# Shaping an antibody interface against a gene transfer agent family protein

A glutamate stands out on one helical stretch of the target, its charge set among leucine, alanine and phenylalanine side chains. The target is a gene transfer agent family protein from Alphaproteobacteria, possibly a single domain of it, and the binder is an antibody Fv. Every structure and binding outcome here is a prediction from a modelled interface, not a measurement.

Target sequence: MTISTMQFFGDAERAFALPMQQLVELERKLGCGAGAILNRLVAHQYAIADLVETIRLGLIGGGTSPFEAEALVVAYAHDRPLAEILPVALAVLEARFFGTAAAQETPSDE

Starting Fv: VH: QVQLVQSGAEVKKPGASVKVSCKAFGYIFTFSLIHWVRQAPGQGLEWVGWIFPYSGLTNYAQKFQGRVTMTRDTSISTAYMELSRLRSDDTAVYYCARRANGLLFIRIWGQGTMVTVSS VL: DIQMTQSPSSVSASVGDRVTIACRASESIGSLLNWYQQRPGKAPQLLIYAASKLASGVPSRFSGSGSGTDFTLTINSLQPEDFATYYCQQWYGPVYTFGGGTKLEIK

Structure prediction before any mutation:
Amino acid sequence: MTISTMQFFGDAERAFALPMQQLVELERKLGCGAGAILNRLVAHQYAIADLVETIRLGLIGGGTSPFEAEALVVAYAHDRPLAEILPVALAVLEARFFGTAAAQETPSDE
Amino acid sequence: QVQLVQSGAEVKKPGASVKVSCKAFGYIFTFSLIHWVRQAPGQGLEWVGWIFPYSGLTNYAQKFQGRVTMTRDTSISTAYMELSRLRSDDTAVYYCARRANGLLFIRIWGQGTMVTVSS
Amino acid sequence: DIQMTQSPSSVSASVGDRVTIACRASESIGSLLNWYQQRPGKAPQLLIYAASKLASGVPSRFSGSGSGTDFTLTINSLQPEDFATYYCQQWYGPVYTFGGGTKLEIK
């Protein structure tokens, strides 16, 4: 998948993606452009919603129902250390910006 | 193959500036943070800062605020670190290194650039 | 900036020994800790990320554990190529601080 990434979240590996519909909704929810969101995550200057909404909409774009995505973030993001959440949110957003192509990863992907 | 190739060794006097370059090969330069890490002879690793080549956003260790500037030229896939008002204790090997996306760790290191500051 | 304290600063050991290296963070960093190996004259190489996950190509004799503030790197059955300096590094905050290093020497 060009923009889809598998990330361990909560108790299982789960698919995440931000197709156009979810990306536009993310921008609407956070009140800023996706580039600003990415920069805030990279700089560790995120708001709580930057992390939680990226994960929730990423789950939806990856095929999880909206109801289940909400339940998952309540269970595994709302009251968890933000340091555990940041890597997941960042991976989801970076997959949208840069794709998951092997050339982006390590030499061992040969 | 993915690699980072740095500019050659520099010898500088106290008070001068040095600009080290780091050219990326084998991946799309704008996609990954470039970290700069230094190591004084016989000493440990010291993080200097990072640049995100996509946006140009930077973050520096407090020790280097006001003396370091990190830039990049995306047209030639090259990152730069400039350190000003050099002191003898800035003598070190300076590494550039790239972060692996999605996992927040440094995977690929440049070969290092020795910067010697002596009176 | 988050301070990272490694102990011991050096250790002498023999091939086949088990060695444990400690790293302590000045505040909780969750599991956001990496371990690097640096051989003399070489750039550092990633060993362990996220406190306990082995990087690609790293032998299973290396293991990491810990969360919060206290972390350990364990090397089971030392090999000649393992004599190097080991660094922990946090990436919890926007500043990526390293520990002071632990030099592992052959005895």

Binder residues carry the prefix H: (heavy chain) or L: (light chain), and target residues carry none. Numbering is sequential along each chain. Each design is made from, and compared with, the best so far, called the parent sequence.

## The light-chain loops, CDR-H1 and CDR-H2

Design 1 makes the substitution L:Tyr92Phe in CDR-L3. The tyrosine's contacts are unknown, because the starting Fv cannot be placed reliably on the target. In the parent sequence, the substitution leaves predicted binding about where it was. The placement stays uncertain without the hydroxyl, and the starting sequence is kept.

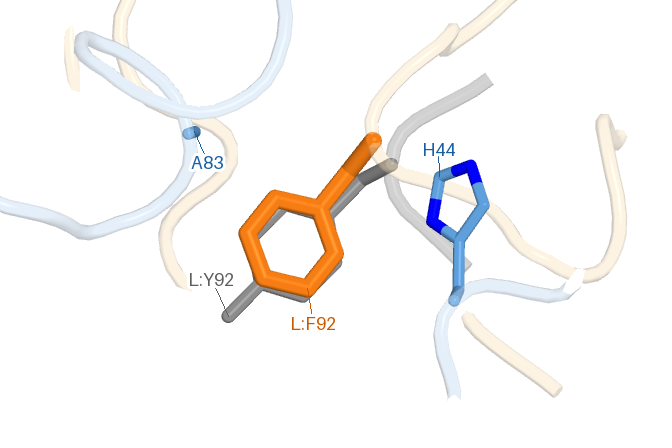
L:Tyr92Phe is shown with His44 and Ala83, with the old side chain in gray, the new in orange and target residues in blue. Here and below, any dashes link polar atoms that lie close in one sampled model; the discussion ignores those that don't recur across predictions.

Design 2 combines H:Leu33Trp + L:Gly30Leu + L:Ser31Arg in CDR-H1 and CDR-L1, again with no known prior contacts. Once this variant is adopted, the Fv is predicted to bind more tightly, and it becomes the parent sequence. A defined complex emerges, in which H:Trp33 rests on Val42 and hydrogen-bonds to Glu94, the helical glutamate. L:Leu30 lies against Ala83 and Glu84, while L:Arg31 finds no lasting partner. Tryptophan plausibly suits this mixed surface by offering both a nonpolar ring and an NH donor, although the gain belongs to the set.

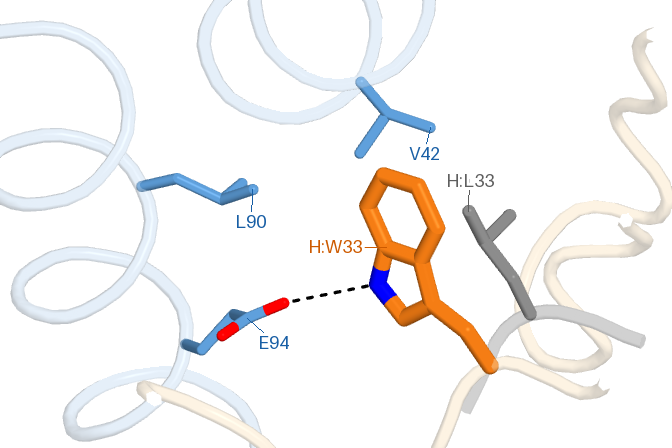
H:Leu33Trp is shown with Val42, Leu90 and Glu94.

Design 3 introduces H:Phe31Ser + H:Tyr54Phe + H:Leu57Ile + L:Tyr92Leu. Beforehand, H:Phe31 touches Phe98 and L:Tyr92 touches Ala83. In CDR-H2, H:Tyr54 covers Leu38, Phe97 and Phe98, and H:Leu57 meets Asn39 and Val42. The set leaves the Fv a stronger predicted binder and is carried forward. The new residues keep those partners, H:Ile57 adds Ala43, and H:Asn101 gains a hydrogen bond to the Gly99 backbone. Phenylalanine may suit the hydrophobic patch by having no hydroxyl to bury, but no substitution is isolated.

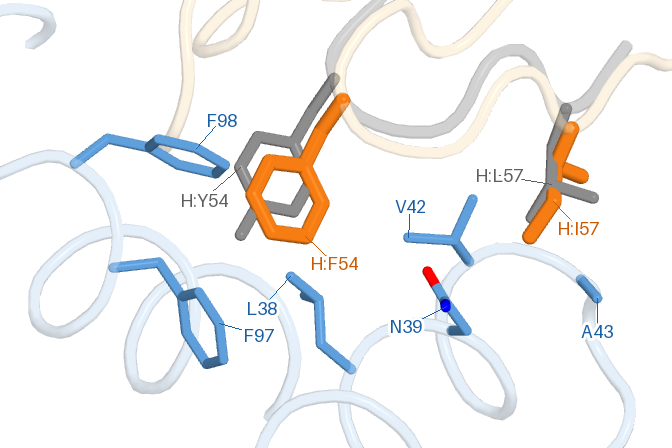
H:Tyr54Phe + H:Leu57Ile is shown with Leu38, Asn39, Val42, Ala43, Phe97 and Phe98.

Design 4 carries L:Leu30Tyr + L:Tyr49Lys + L:Pro94Asn. L:Leu30 contacts Ala83 and Glu84, the framework residue L:Tyr49 grazes Asp109 and Glu110, and L:Pro94 rests on His44. The variant is predicted to be roughly affinity-preserving, and the parent sequence stands. The Fv shifts so that L:Tyr30 meets Pro81 and Glu84, L:Trp91 reaches Pro87, and L:Asn94 skims Leu41, Val42, Leu86 and Leu90. L:Lys49 is unengaged. The gains and losses may simply cancel.

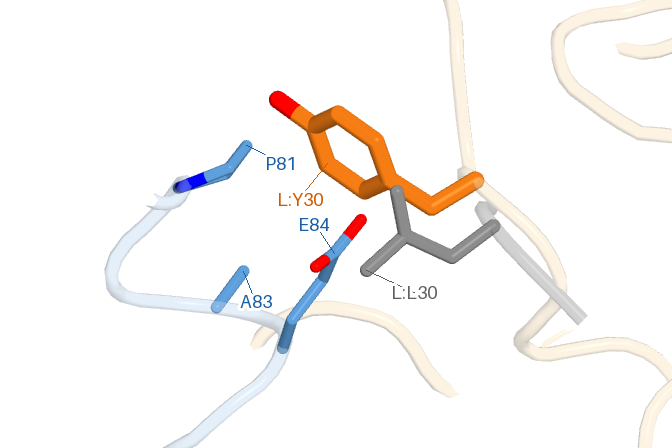
L:Leu30Tyr is shown with Pro81, Ala83 and Glu84.

## The surface around Glu94 and Phe98

Design 5 makes H:Phe52Tyr + H:Asn101Val + L:Ser56Asn. H:Phe52 sits against Leu38, Val42 and Phe98, H:Asn101 of CDR-H3 touches Glu94 and bonds to Gly99, and L:Ser56 brushes Pro107. Predicted binding after these substitutions is weaker, so they are dropped. In a shifted complex, H:Tyr52 keeps Val42 and hydrogen-bonds to Glu94 but leaves Leu38 and Phe98. H:Val101 keeps only Glu94, L:Asn56 is free, and the H:Gly102 backbone loses its bond to Glu94. The new polar contact apparently fails to repay these losses.

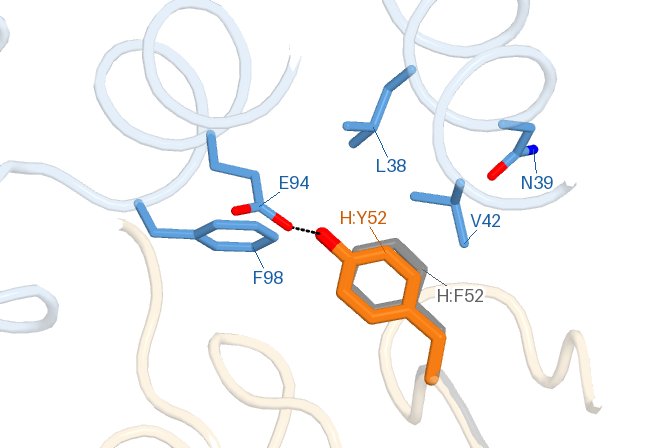
H:Phe52Tyr is shown with Leu38, Val42, Glu94 and Phe98.

Design 6 makes H:Asn101Pro alone, replacing the same partner of Glu94 and Gly99. Placed in the parent sequence, it shifts predicted binding favorably and is retained. Proline still lies against Glu94, yet the bond to Gly99 disappears, as does that between H:Trp33 and Glu94. The contacts do not explain the gain. One possibility is that the proline ring restricts CDR-H3 to a shape that fits the helix.

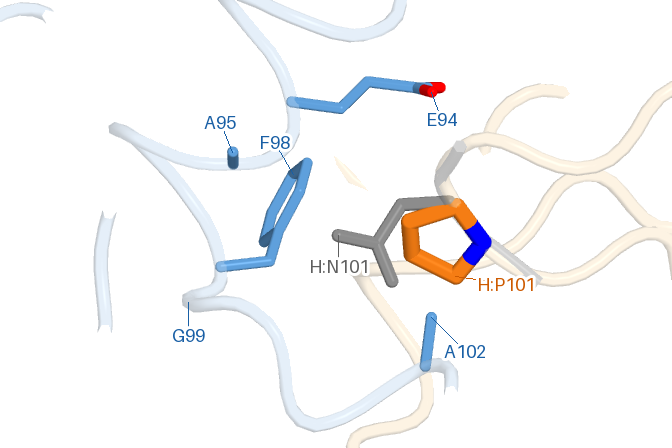
H:Asn101Pro is shown with Glu94, Ala95, Phe98 and Gly99.

Design 7 combines H:Phe54Leu + H:Ile57Trp + L:Pro94Gly. Here H:Phe54 covers Leu38, Phe97 and Phe98, H:Ile57 touches Asn39, and L:Pro94 touches His44. With this variant in place, the Fv is predicted to bind far more loosely, and the parent sequence is kept. No reliable complex remains to inspect. A lost aromatic ring, an oversized tryptophan and a more flexible CDR-L3 are all possible causes.

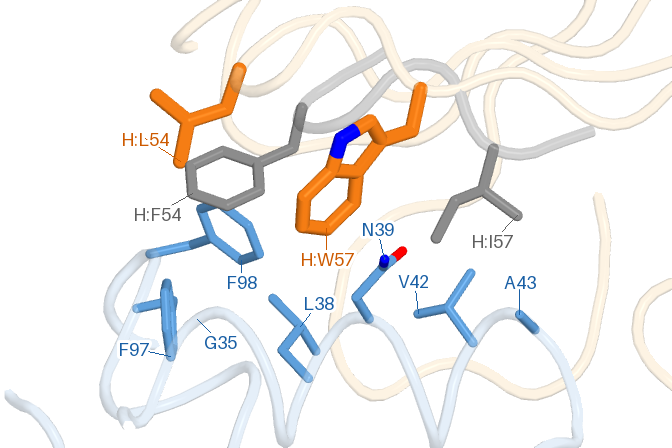
H:Phe54Leu + H:Ile57Trp is shown with Leu38, Asn39, Val42, Phe97 and Phe98.

Design 8 pairs H:Thr30Tyr + L:Leu92Gly, where the threonine grazes Phe98 and the leucine rests on Ala83. The pair leaves the Fv a much weaker predicted binder and is discarded. H:Tyr30 now lies on Phe98 and L:Trp91 on Pro87, but L:Gly92 hardly reaches Ala83. Glycine may both uncover that methyl group and loosen the loop, though a cost from the tyrosine cannot be excluded.

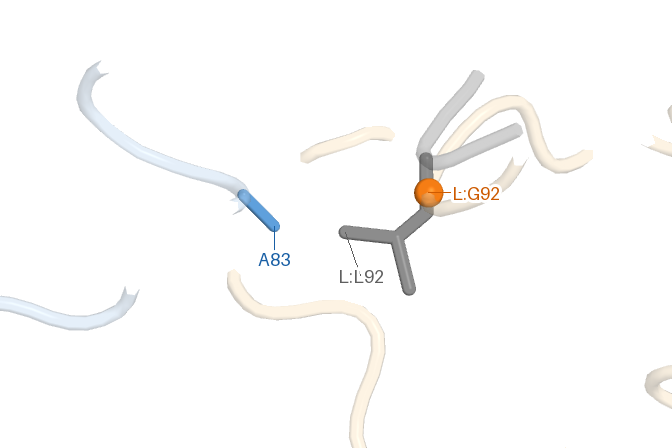
L:Leu92Gly is shown with Ala83.

Design 9 introduces H:Pro101Phe + L:Tyr96Asn, where the proline contacts Glu94 and the tyrosine brushes His44. The variant is predicted to be strongly affinity-lowering and is set aside. H:Phe101 spreads across Glu94, Ala95 and Ala103. Although L:Leu32 picks up Ala83, L:Leu30 loses Ala83 and Glu84, and L:Leu92 loses Ala83. Either substitution could be unseating the light chain, which would outweigh the broader local contact.

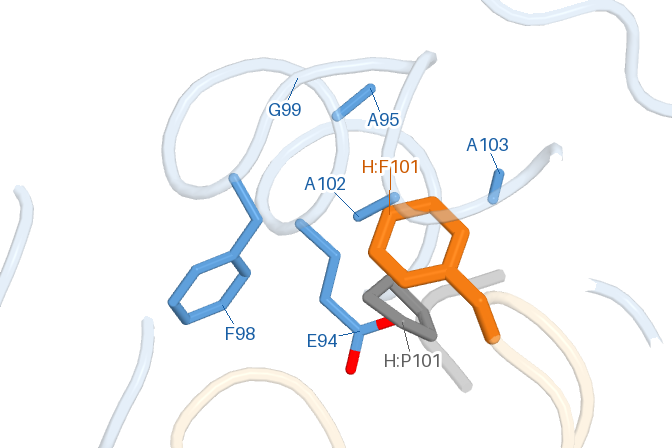
H:Pro101Phe is shown with Glu94, Ala95, Phe98 and Ala103.

Design 10 makes H:Ser55Ala + H:Leu103Glu. The serine hydrogen-bonds to Asn39, and the leucine has no persistent partner. Predicted binding after the pair is stronger, giving a new parent sequence. H:Ala55 only skims Asn39 and H:Glu103 remains unengaged, so the contacts offer no explanation. The serine's bond may be worth little if water can satisfy the same groups.

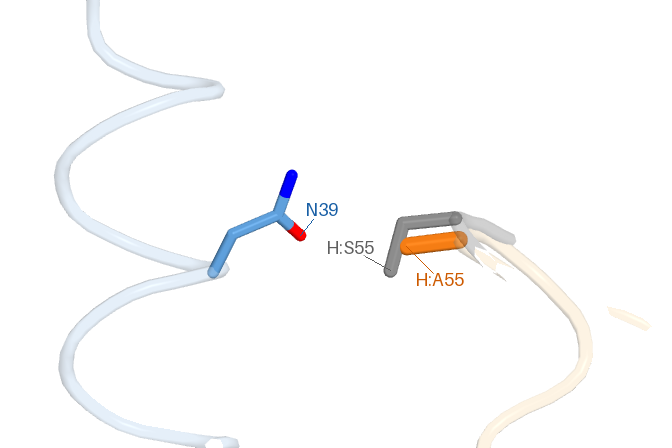
H:Ser55Ala is shown with Asn39.

## The light chain between His44 and Pro87

Design 11 tests L:Pro94Asn alone, removing the ring that rests on His44. In the parent sequence, it shifts predicted binding unfavorably and is not kept. The asparagine holds no stable contact. H:Trp33 bonds to Glu94 again, the H:Gly102 backbone bonds to Gln7, and H:Pro101 moves from Glu94 to Phe98, while H:Leu104 leaves Pro87 and L:Leu30 leaves Ala83. Lost nonpolar contact probably dominates, a cost that the accompanying substitutions or the different parent sequence may mask in design 4.

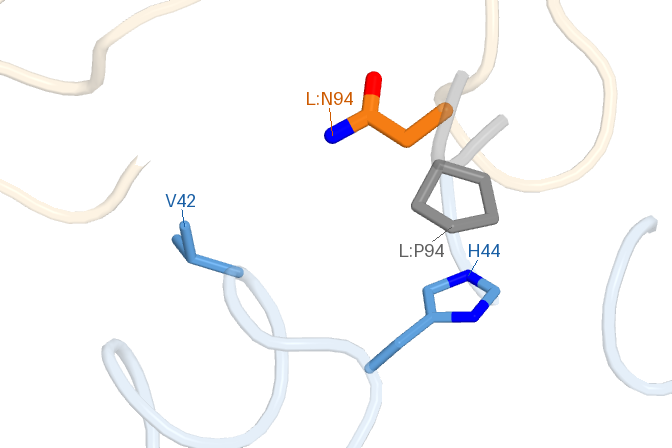
L:Pro94Asn is shown with Val42 and His44.

Design 12 pairs L:Leu32Phe + L:Pro94Tyr, replacing a leucine that grazes Ala83 and the same proline on His44. Once the variant is adopted, the Fv is predicted to bind more tightly, and it becomes the parent sequence. L:Phe32 covers Glu84 and Pro87, L:Tyr94 covers Leu86, Pro87 and Leu90, and L:Trp91 joins them on Pro87. L:Lys53 forms a salt bridge with Glu13 and H:Trp33 regains its bond to Glu94, while H:Leu104 releases Pro87 and L:Leu30 releases Ala83. Aromatic faces pack well against proline, so this enclosure plausibly explains the joint gain.

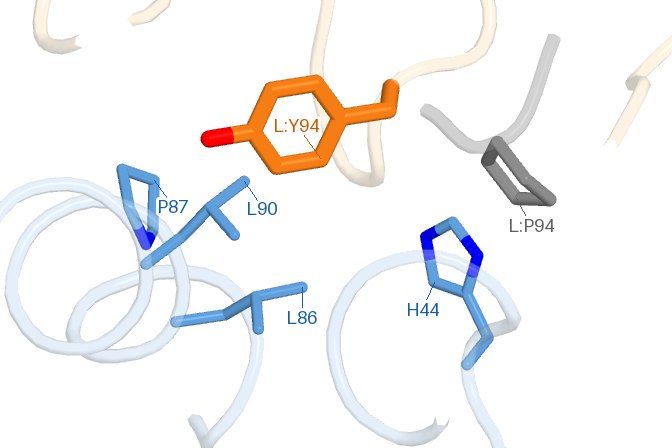
L:Pro94Tyr is shown with His44, Leu86, Pro87 and Leu90.

Design 13 applies L:Phe32Pro + L:Tyr94Asp to those rings around Pro87. The pair leaves the Fv a far weaker predicted binder and is dropped. L:Pro32 touches Phe8 instead, and L:Asp94 lies against His44 and hydrogen-bonds to it. CDR-H1 rearranges along Gln104 and Glu105, H:Phe54 loses Phe97, and H:Ile57 loses Asn39. A short carboxylate is ill suited to a leucine-rich surface, and uncovering the helix probably disturbs both chains.

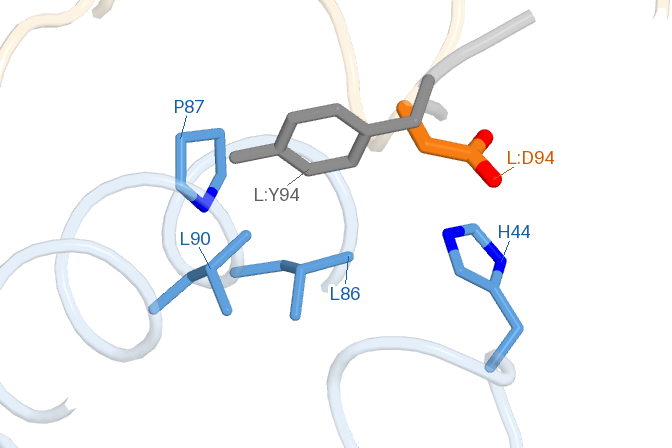
L:Tyr94Asp is shown with His44, Leu86, Pro87 and Leu90.

## The target's tail and the hydrophobic patches

Design 14 makes H:Gly26Pro + H:Phe54Val. The glycine shares a backbone hydrogen bond with Thr106, and the phenylalanine spans Leu38, Phe97 and Phe98. The variant is predicted to be affinity-lowering, and the parent sequence stands. H:Pro26 disengages and H:Val54 reaches only Phe98. H:Val2 and H:Ile28 lose Glu105 and Gln104 respectively, and H:Glu103 approaches the like charge of Glu105. Valine seems too short for its patch, while proline, lacking a backbone NH, may disrupt pairing with the tail.

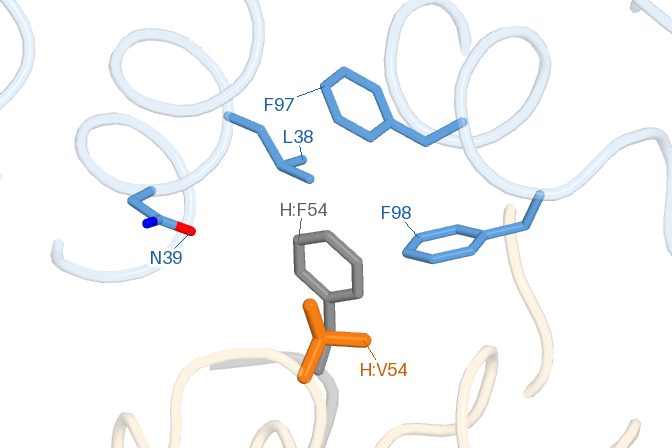
H:Phe54Val is shown with Leu38, Asn39, Phe97 and Phe98.

Design 15 combines H:Arg107Asn + L:Phe32Val + L:Tyr94Gln. The arginine forms a salt bridge with Glu105, and the aromatic residues flank Pro87. Predicted binding after these substitutions is much weaker, and none is kept. H:Asn107 and L:Val32 lose touch with the target, L:Gln94 merely skims His44, Leu86, Pro87 and Leu90, and the L:Gly93 backbone loses its bond to His44. Lost charge pairing and lost packing probably both contribute.

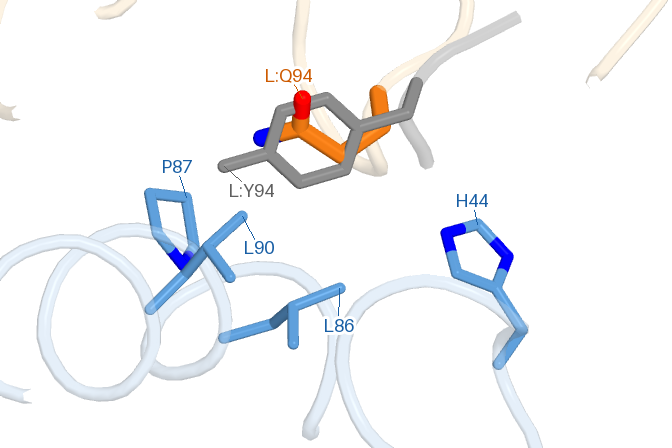
L:Tyr94Gln is shown with His44, Leu86, Pro87 and Leu90.

Design 16 carries H:Tyr27Arg + H:Ile28Val + L:Leu92Ile. H:Tyr27 brushes Gln104 and Glu105, H:Ile28 holds Gln104 through packing and a backbone hydrogen bond, and L:Leu92 rests on Ala83. The set leaves predicted binding about where it was, so the parent sequence is unchanged. L:Ile92 keeps Ala83, whereas H:Arg27, H:Val28, H:Val2 and H:Gly26 all release the tail. These tail contacts appear to be worth little, perhaps because the segment is mobile.

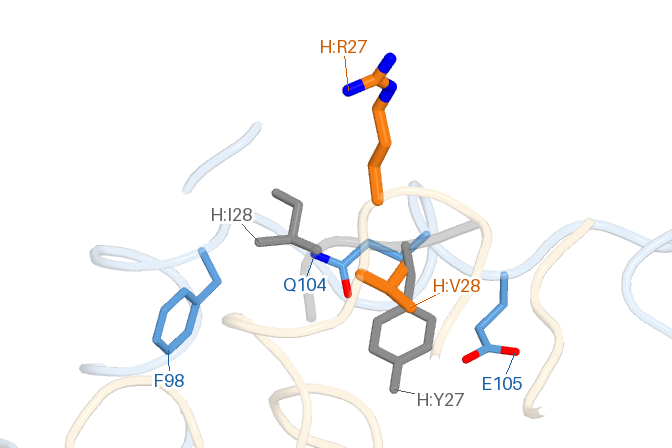
H:Tyr27Arg + H:Ile28Val is shown with Phe98, Gln104 and Glu105.

Design 17 introduces H:Tyr27Gln + L:Gly93Gln + L:Tyr94Leu. H:Tyr27 grazes the tail, the L:Gly93 backbone bonds to His44, and L:Tyr94 covers Leu86, Pro87 and Leu90. With this variant in place, the Fv is predicted to bind far more loosely, and it is discarded. L:Gln93 keeps the bond and adds Ala83, as L:Phe32 also reaches that residue, but L:Leu94 touches only His44 and Leu90. H:Gln27 is free, CDR-H1 loses its backbone bonds to the tail, and H:Ile57 loses Ala43. Since design 16 tolerates similar tail losses, the CDR-L3 substitutions are the likelier cause.

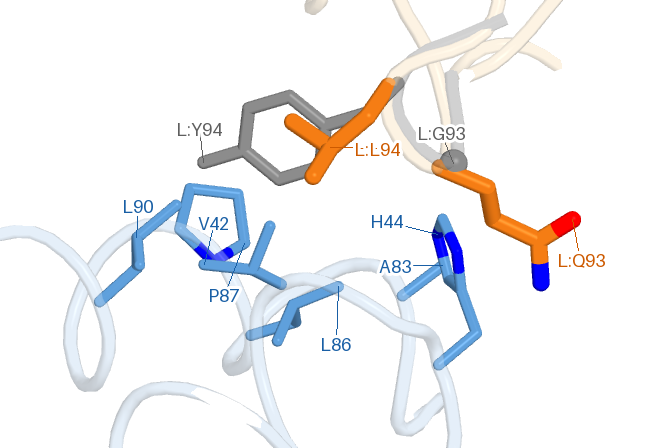
L:Gly93Gln + L:Tyr94Leu is shown with His44, Ala83, Leu86, Pro87 and Leu90.

## The whole interface

Design 12 is the best overall, with a confidently modelled interface and far stronger predicted binding than the starting Fv.

Final Fv: VH: QVQLVQSGAEVKKPGASVKVSCKAFGYIFTSSWIHWVRQAPGQGLEWVGWIFPFAGITNYAQKFQGRVTMTRDTSISTAYMELSRLRSDDTAVYYCARRAPGELFIRIWGQGTMVTVSS VL: DIQMTQSPSSVSASVGDRVTIACRASESILRFLNWYQQRPGKAPQLLIYAASKLASGVPSRFSGSGSGTDFTLTINSLQPEDFATYYCQQWLGYVYTFGGGTKLEIK

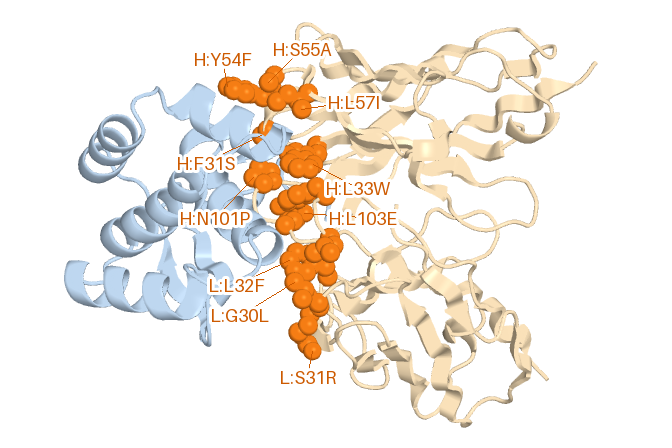
The final complex shows the target in pale blue and the binder in pale orange, with side chains that differ from the start as orange spheres.

The predictions favor aromatic cover on two hydrophobic patches. L:Phe32, L:Trp91 and L:Tyr94 surround Pro87, with the tyrosine extending to Leu86 and Leu90, while H:Trp33, H:Trp50, H:Phe52 and H:Phe54 share the surface formed by Leu38, Val42, Phe97 and Phe98. Branched aliphatic residues suit the margins, at H:57 and at L:92 over Ala83.

Between the patches, the favored design meets Glu94 with hydrogen bonds from H:Trp33 and the H:Gly102 backbone, a salt bridge from H:Arg99, and a compact proline at H:101, the only gain traced to a single substitution. Further out, H:Arg98 and H:Arg107 pair with Glu105, and L:Lys53 with Glu13. The hold of H:Gly26 and H:Ile28 on the tail looks dispensable.

The predictions disfavor designs that put non-aromatic residues in place of the rings at H:54, L:32 or L:94, glycine at L:92, or valine or phenylalanine at H:101, although this evidence comes from combined substitutions. They also generally disfavor giving up hydrophobic packing in exchange for a new hydrogen bond.